Interviewer: The target is a DUF6488 family protein: MKNPIFALLFGLLSGVTSVIAHEGHDHSYITETSAVDVAKNYSIQLTSTKGEFEVDSLPESWREVSTKNAKLHENGDGYYIVAVENAKEQKTLYVLMTSNGDVYGANFTGEFAILKR

The starting minibinder is: SEDDRIVAAVEREIRAMVAATRTREEVLGLASYLARQGSELSKATDNRKLVIRLYEVAFLLYLEGWRRNA

Predicted structure:
């Protein structure tokens, strides 16, 4: 039986520095409208697919959210936070993403400790 | 516990990799690598704190790489 956390450690110890340089990167922004759409789509995804962050699932009512329910909460240097509101659940999901639209966090408070460093 | 010791070792190795980066390309490459590891780990474990930690380190590296070219 393999422990997946031990497998991660083994991979790290096996000298992964060569993989660091092969990833493509850009400094581009998605638009604020696109960021809102990304967050809305992420909230809908959580109704059927387990999330990777603090919030792992959302009730089915979240499938009905639209861009009217989502707005930019913060436009930071290299990132966006979008607030997606669901009045039926009386909750707001805050979605943290990079400026190019990759989701890196989600919670119901809008506070991401890593941003206060 | 045994899992706690393994997690601590993972965190120690990640800190060493972060400290070893020199260029923007290395910083952003490590960010991408750690995010990919977070994604893979999320499918294989219930240790959500470690998964979230991987993404947090990746995000901070992304922002650092972003700032180096700003």

Designer: All structures and effects on binding here are a model's predictions, presumably reasonable guesses, but not measurements.

Interviewer: What do A44->M and Y62->N do to the binder?

Designer: The modelled interaction gets much weaker. M44 touches target P4, as alanine does. N62 stays against target T98 and adds a hydrogen bond to Y104, but that may be poor compensation for an aromatic ring. The binder's first helix also loses contacts.

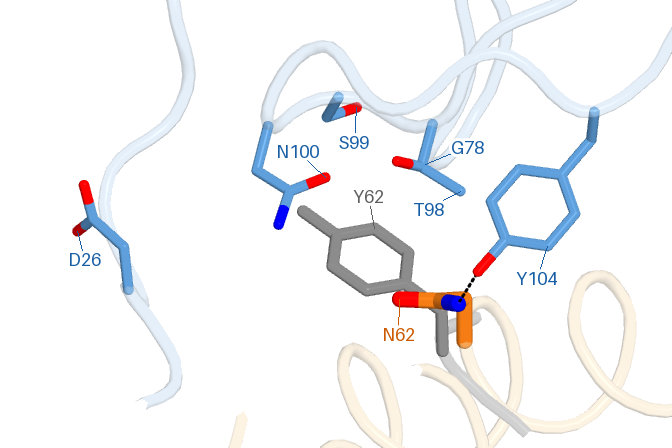
Y62->N near target T98 and Y104, with the old side chain gray, the new one orange and target residues blue in all close-ups. Here and below, any dashes link polar atoms that lie close in one sampled model; the text follows the consensus of the predictions, so the two can differ.

Interviewer: And Y62->N paired with E56->L?

Designer: This ranks far lower too. In the incumbent, still the starting design, E56 meets target I114, but the mutant has no reliable pose to compare. Suspicion falls on the shared Y62->N, though it never appears alone.

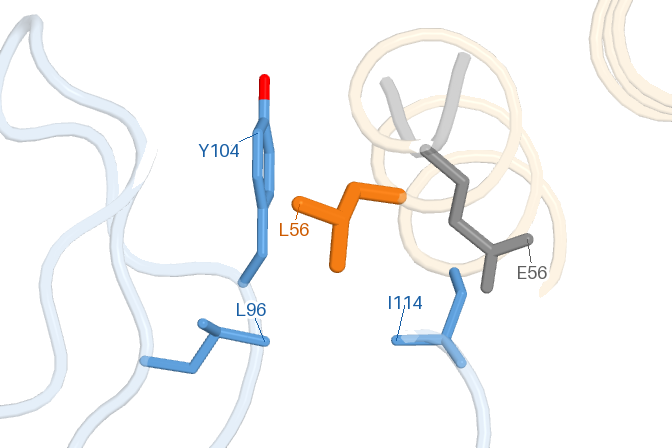
E56->L near target L96, Y104 and I114.

Interviewer: What about L41->A with A44->L, in the second helix?

Designer: The ranking hardly moves, so the incumbent stays. Position 41 gives up target P4 and I5, while position 44 trades P4 for a faint touch on I5. Those contacts seem dispensable in this combination.

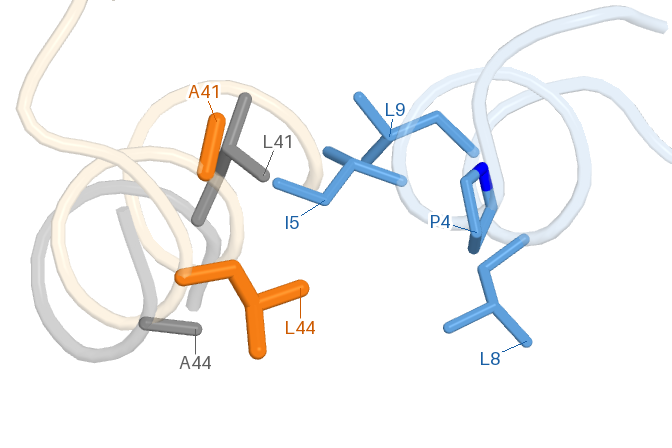
L41->A and A44->L near target P4 and I5.

Interviewer: How do I6->T and W66->Y fare?

Designer: The modelled interaction gets stronger, and this becomes the incumbent. T6 keeps target I5 but releases F6 and L9. Y66 lies against target Y29, D77 and G78, without tryptophan's reach to H27 and S99 or its hydrogen bond to D77. Binder Y62 gains a hydrogen bond to target S99. Perhaps the smaller ring suits these loops, but either mutation could be responsible.

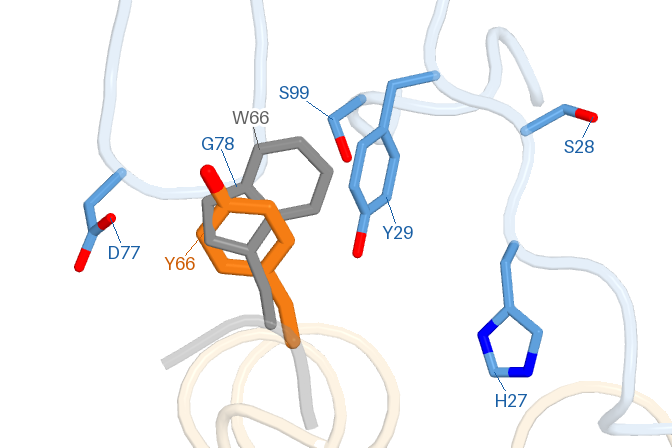
W66->Y near target Y29, D77 and G78.

Interviewer: Next, L28->E with Y66->H?

Designer: It ranks far lower. H66 keeps tyrosine's neighbors and adds hydrogen bonds to target Y29 and D77, while position 28 loses its slight touch on target G24. The contacts don't explain the drop, though a new negative charge may be unwelcome near this acidic region.

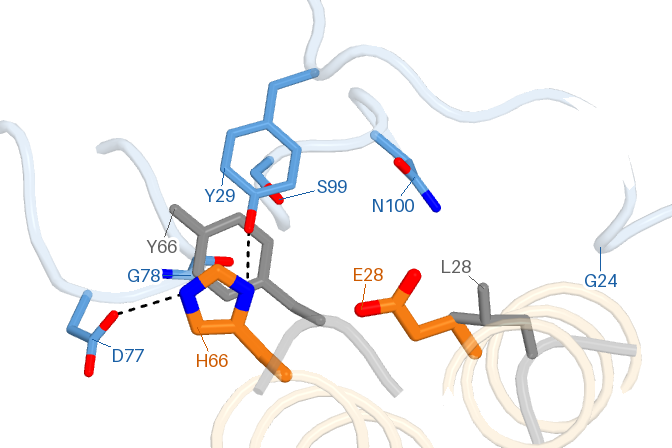
Y66->H and L28->E near target G24, Y29 and D77.

Interviewer: Suppose T6->K accompanies L41->A.

Designer: The modelled interaction weakens sharply, and the pose shifts. Both positions let go of target I5, and binder M17 and L54 lose target L12 and L8. Since L41->A is tolerated alongside A44->L, the trouble may be the lysine, or losing both holds on this hydrophobic helix together.

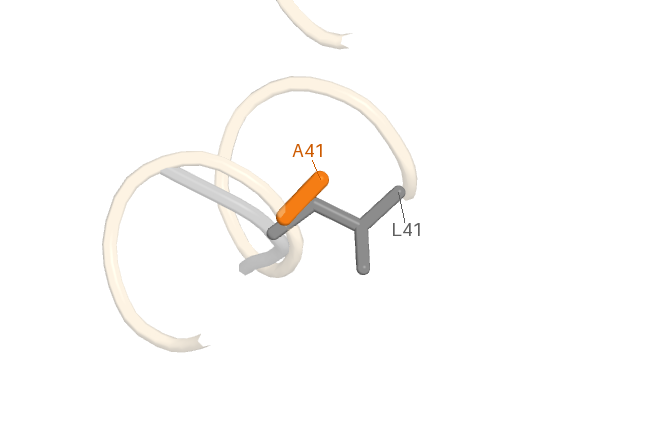
L41->A, with the old binder laid onto the new pose and no target residue close enough to draw.

Interviewer: What happens with L28->E and Y55->F?

Designer: This ranks lower. Without the hydroxyl, F55 keeps target E52 and F53 but loses Y104. E28 only brushes target H27, and binder R67 loses a salt bridge to target D77. Both mutants carrying E28 fall, which suggests a cost without isolating it.

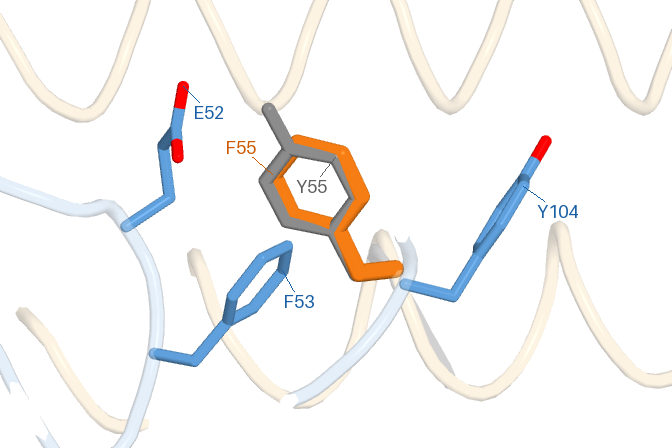
Y55->F near target E52, F53 and Y104.

Interviewer: And G29->I with F59->Y?

Designer: It ranks far lower, with no dependable pose. The incumbent's F59 nestles among target Y79, L96, T98, Y104, I114 and L115, a largely hydrophobic pocket where a hydroxyl might lack a partner. Binder G29 skims target I20, E23 and G24, so isoleucine could also crowd the interface.

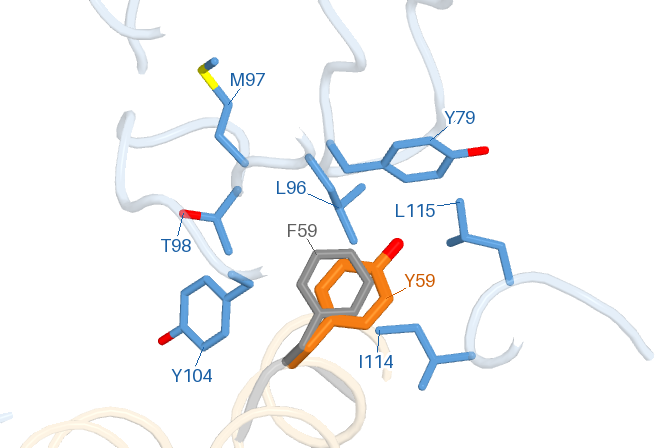
F59->Y near target Y79, L96 and Y104, with the mutant laid onto the earlier pose.

Interviewer: What follows from Y33->V and Q37->A?

Designer: A much weaker modelled interaction. Position 33 moves from target L12 and I20 to L13 and V16, and position 37 leaves target L8, only grazing L9 and L12. The smaller side chains apparently let the target helix settle differently.

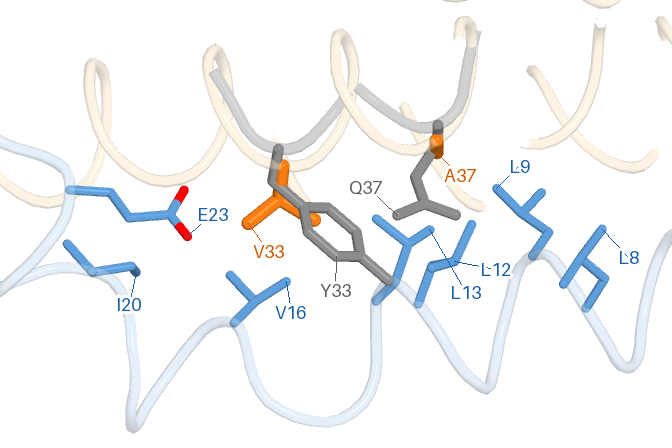
Y33->V and Q37->A near target L8, L12, L13 and V16.

Interviewer: How about Y33->F with E56->S?

Designer: It ranks higher and takes over as incumbent. F33 keeps target L12 and exchanges I20 for V19, while S56 still touches target I114. Binder T6 picks up target F6 and L9. Shedding a hydroxyl and a charge beside hydrophobic residues plausibly helps, but their shares can't be separated.

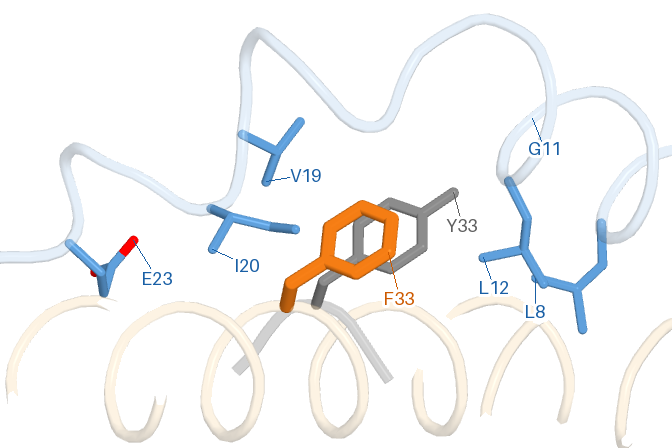
Y33->F near target L12, V19 and I20.

Interviewer: Then A9->W with F33->I?

Designer: The modelled interaction is far weaker. I33 retains target L12 and V19 and adds V16. W9 swaps target L9 for F6 and F10, while binder T6 and V7 lose target I5. Tryptophan may disturb the fit between the helices, or position 33 may need its ring.

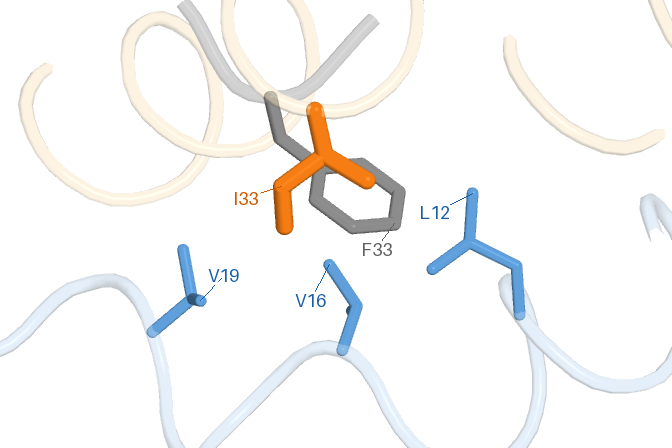
F33->I near target L12, V16 and V19.

Interviewer: What do E13->V and G29->W give?

Designer: A far lower ranking. V13 adds target L9 to glutamate's L12 and L13, and W29 meets target S18 and V19 instead of skimming I20 and E23. Binder L41 loses target I5. As with isoleucine, bulk at position 29 may force an unfavorable rearrangement.

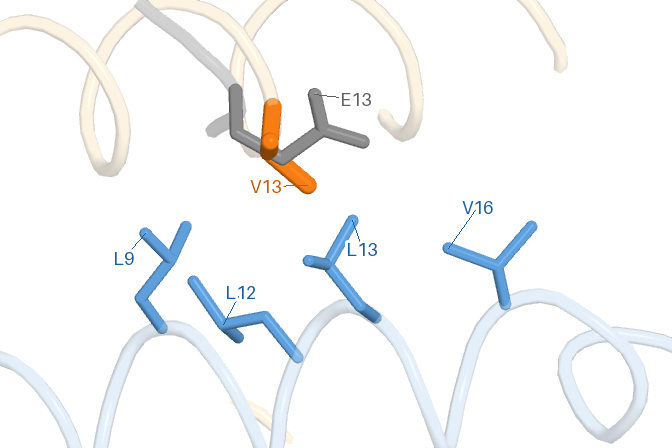
E13->V near target L9, L12 and L13.

Interviewer: And M17->I with F33->W?

Designer: The modelled interaction gets weaker. W33 keeps target L12 and V19 and extends to E23, but I17 loses methionine's hold on target L12 and V16. The shorter, branched side chain may lack the reach, although the larger ring could contribute to the drop.

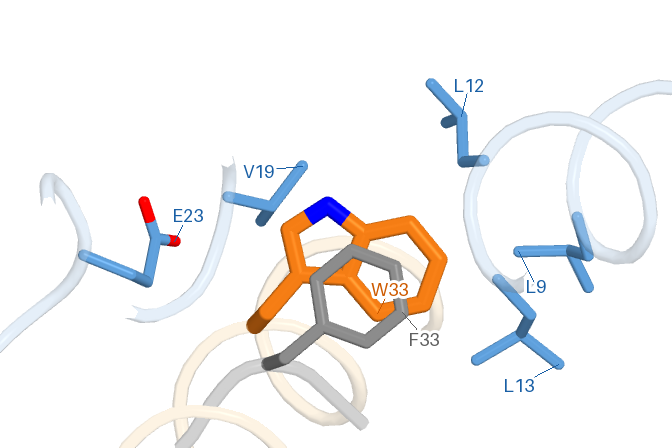
F33->W near target L12, V19 and E23.

Interviewer: Where do G38->L and I52->Q land?

Designer: Higher, making this the incumbent. L38 reaches target L8, where glycine has no lasting contact, and leucine generally favors a helix more. Q52 still rests against target F53 and now hydrogen bonds to its backbone. Binder L28 also gains target Y29, S99 and N100. Both mutations make chemical sense, but neither is isolated.

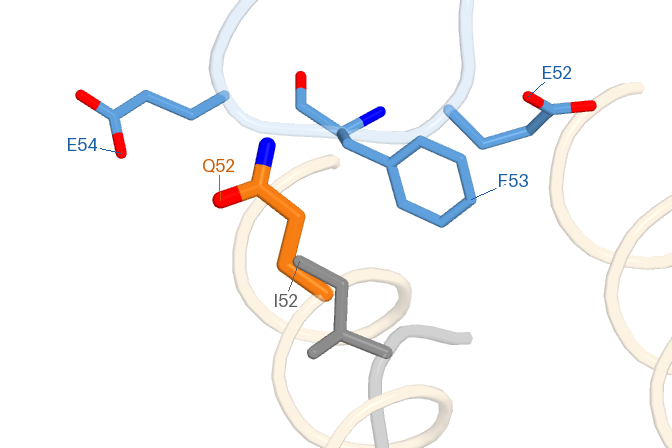
I52->Q near target E52, F53 and E54.

Interviewer: What about Q52->N with L60->A?

Designer: The modelled interaction is essentially unchanged, and the incumbent remains. The shorter amide preserves the backbone hydrogen bond to target F53, and A60 gives up only a marginal touch on target I114. Binder L38 also loses target L8, so that contact may not be essential.

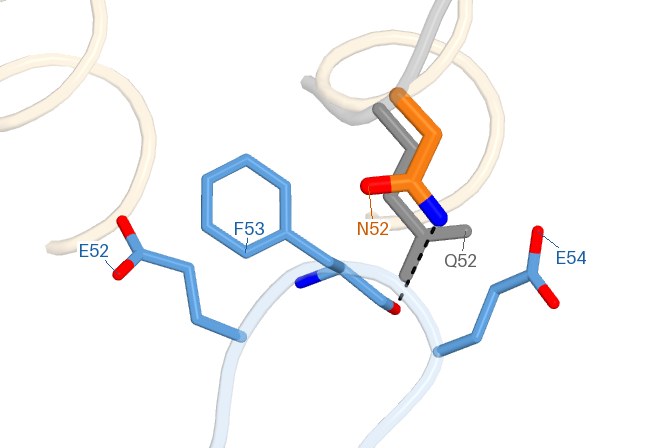
Q52->N near target E52, F53 and E54.

Interviewer: And R24->L with Y66->F?

Designer: It ranks about level, so neither carries forward. F66 loses the hydrogen bond to target Y29 but still lies against Y29, D77 and G78. L24 leans on target Y29, which arginine only grazes. The ring at 66 seems more important than its hydroxyl, unless L24 compensates.

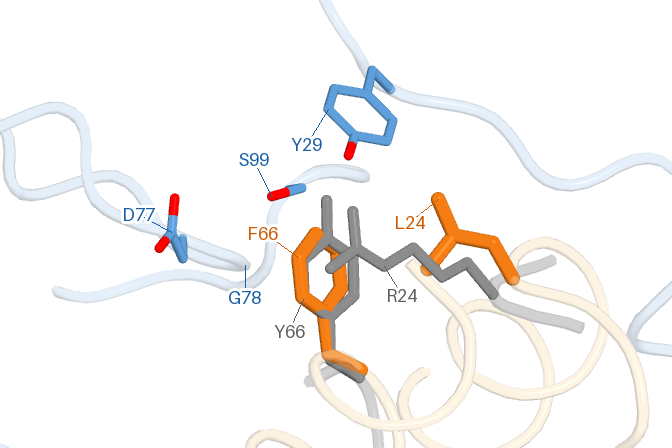
Y66->F and R24->L near target Y29, D77 and G78.

Interviewer: What comes of M17->Y and R48->M?

Designer: The modelled interaction weakens greatly. Despite sitting near target K50's positive charge, R48 forms a salt bridge with target D56 and hydrogen bonds to the backbone of G51 and F53. Methionine offers neither and just touches target E52. Y17 also abandons target L12 and V16, so both losses could matter.

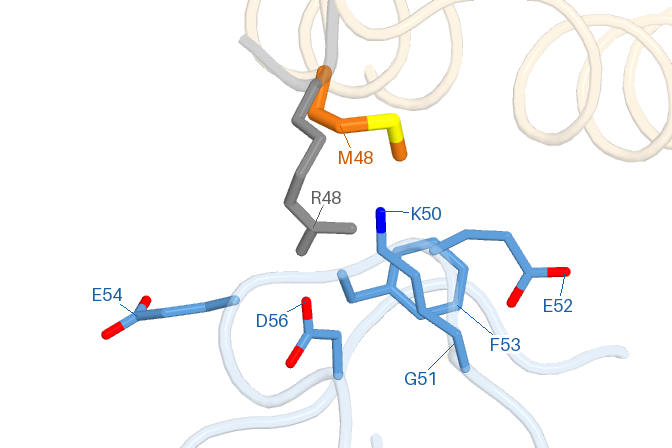
R48->M near target G51, E52, F53 and D56.

Interviewer: How does F33->N with F59->R compare?

Designer: It ranks lower. N33 loses target L12 and V19. R59 hydrogen bonds to the backbone of target Y104 and still touches I114, but leaves Y79, L96 and T98. Polar groups probably substitute poorly on these hydrophobic patches. Binder R36 also loses its salt bridge to target E23.

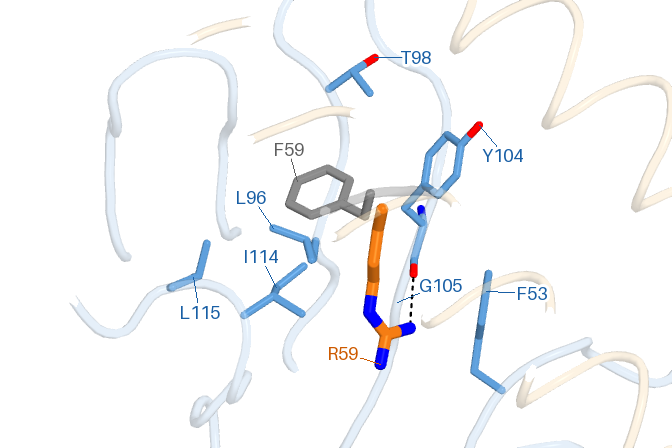
F59->R near target L96, T98, Y104 and I114.

Interviewer: Which design ranks highest overall?

Designer: The one carrying I6->T, W66->Y, Y33->F, E56->S, G38->L and I52->Q. It ranks far above the start, with a confidently predicted interface: SEDDRTVAAVEREIRAMVAATRTREEVLGLASFLARQLSELSKATDNRKLVQRLYSVAFLLYLEGYRRNA

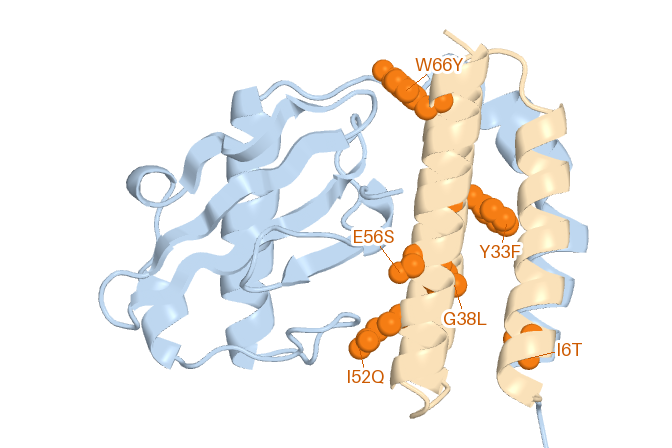
The final complex, with the target pale blue, the binder pale orange and side chains that differ from the start as orange spheres.

Interviewer: What does this target want from a binder?

Designer: The predictions favor hydrophobic coverage of two surfaces, though paired mutations leave each preference an inference. Along the target's helix from P4 to I20, they favor phenylalanine at binder position 33 and methionine at 17, supported by L38 and L41. On the target's strands, they favor binder F59 among Y79, L96, T98 and Y104, flanked by Y55 and Y62.

At the target's loops, they favor tyrosine or phenylalanine at binder position 66, leucine at 28, arginine at 48 to pair with target D56, and an amide at 52 for the backbone of target F53.

They disfavor bulk at binder positions 9 and 29, lysine at 6, glutamate at 28, asparagine at 62, and replacing M17, F33 or F59 with any alternative seen here. Extra hydrogen bonds or contacts alone do not ensure stronger predicted binding.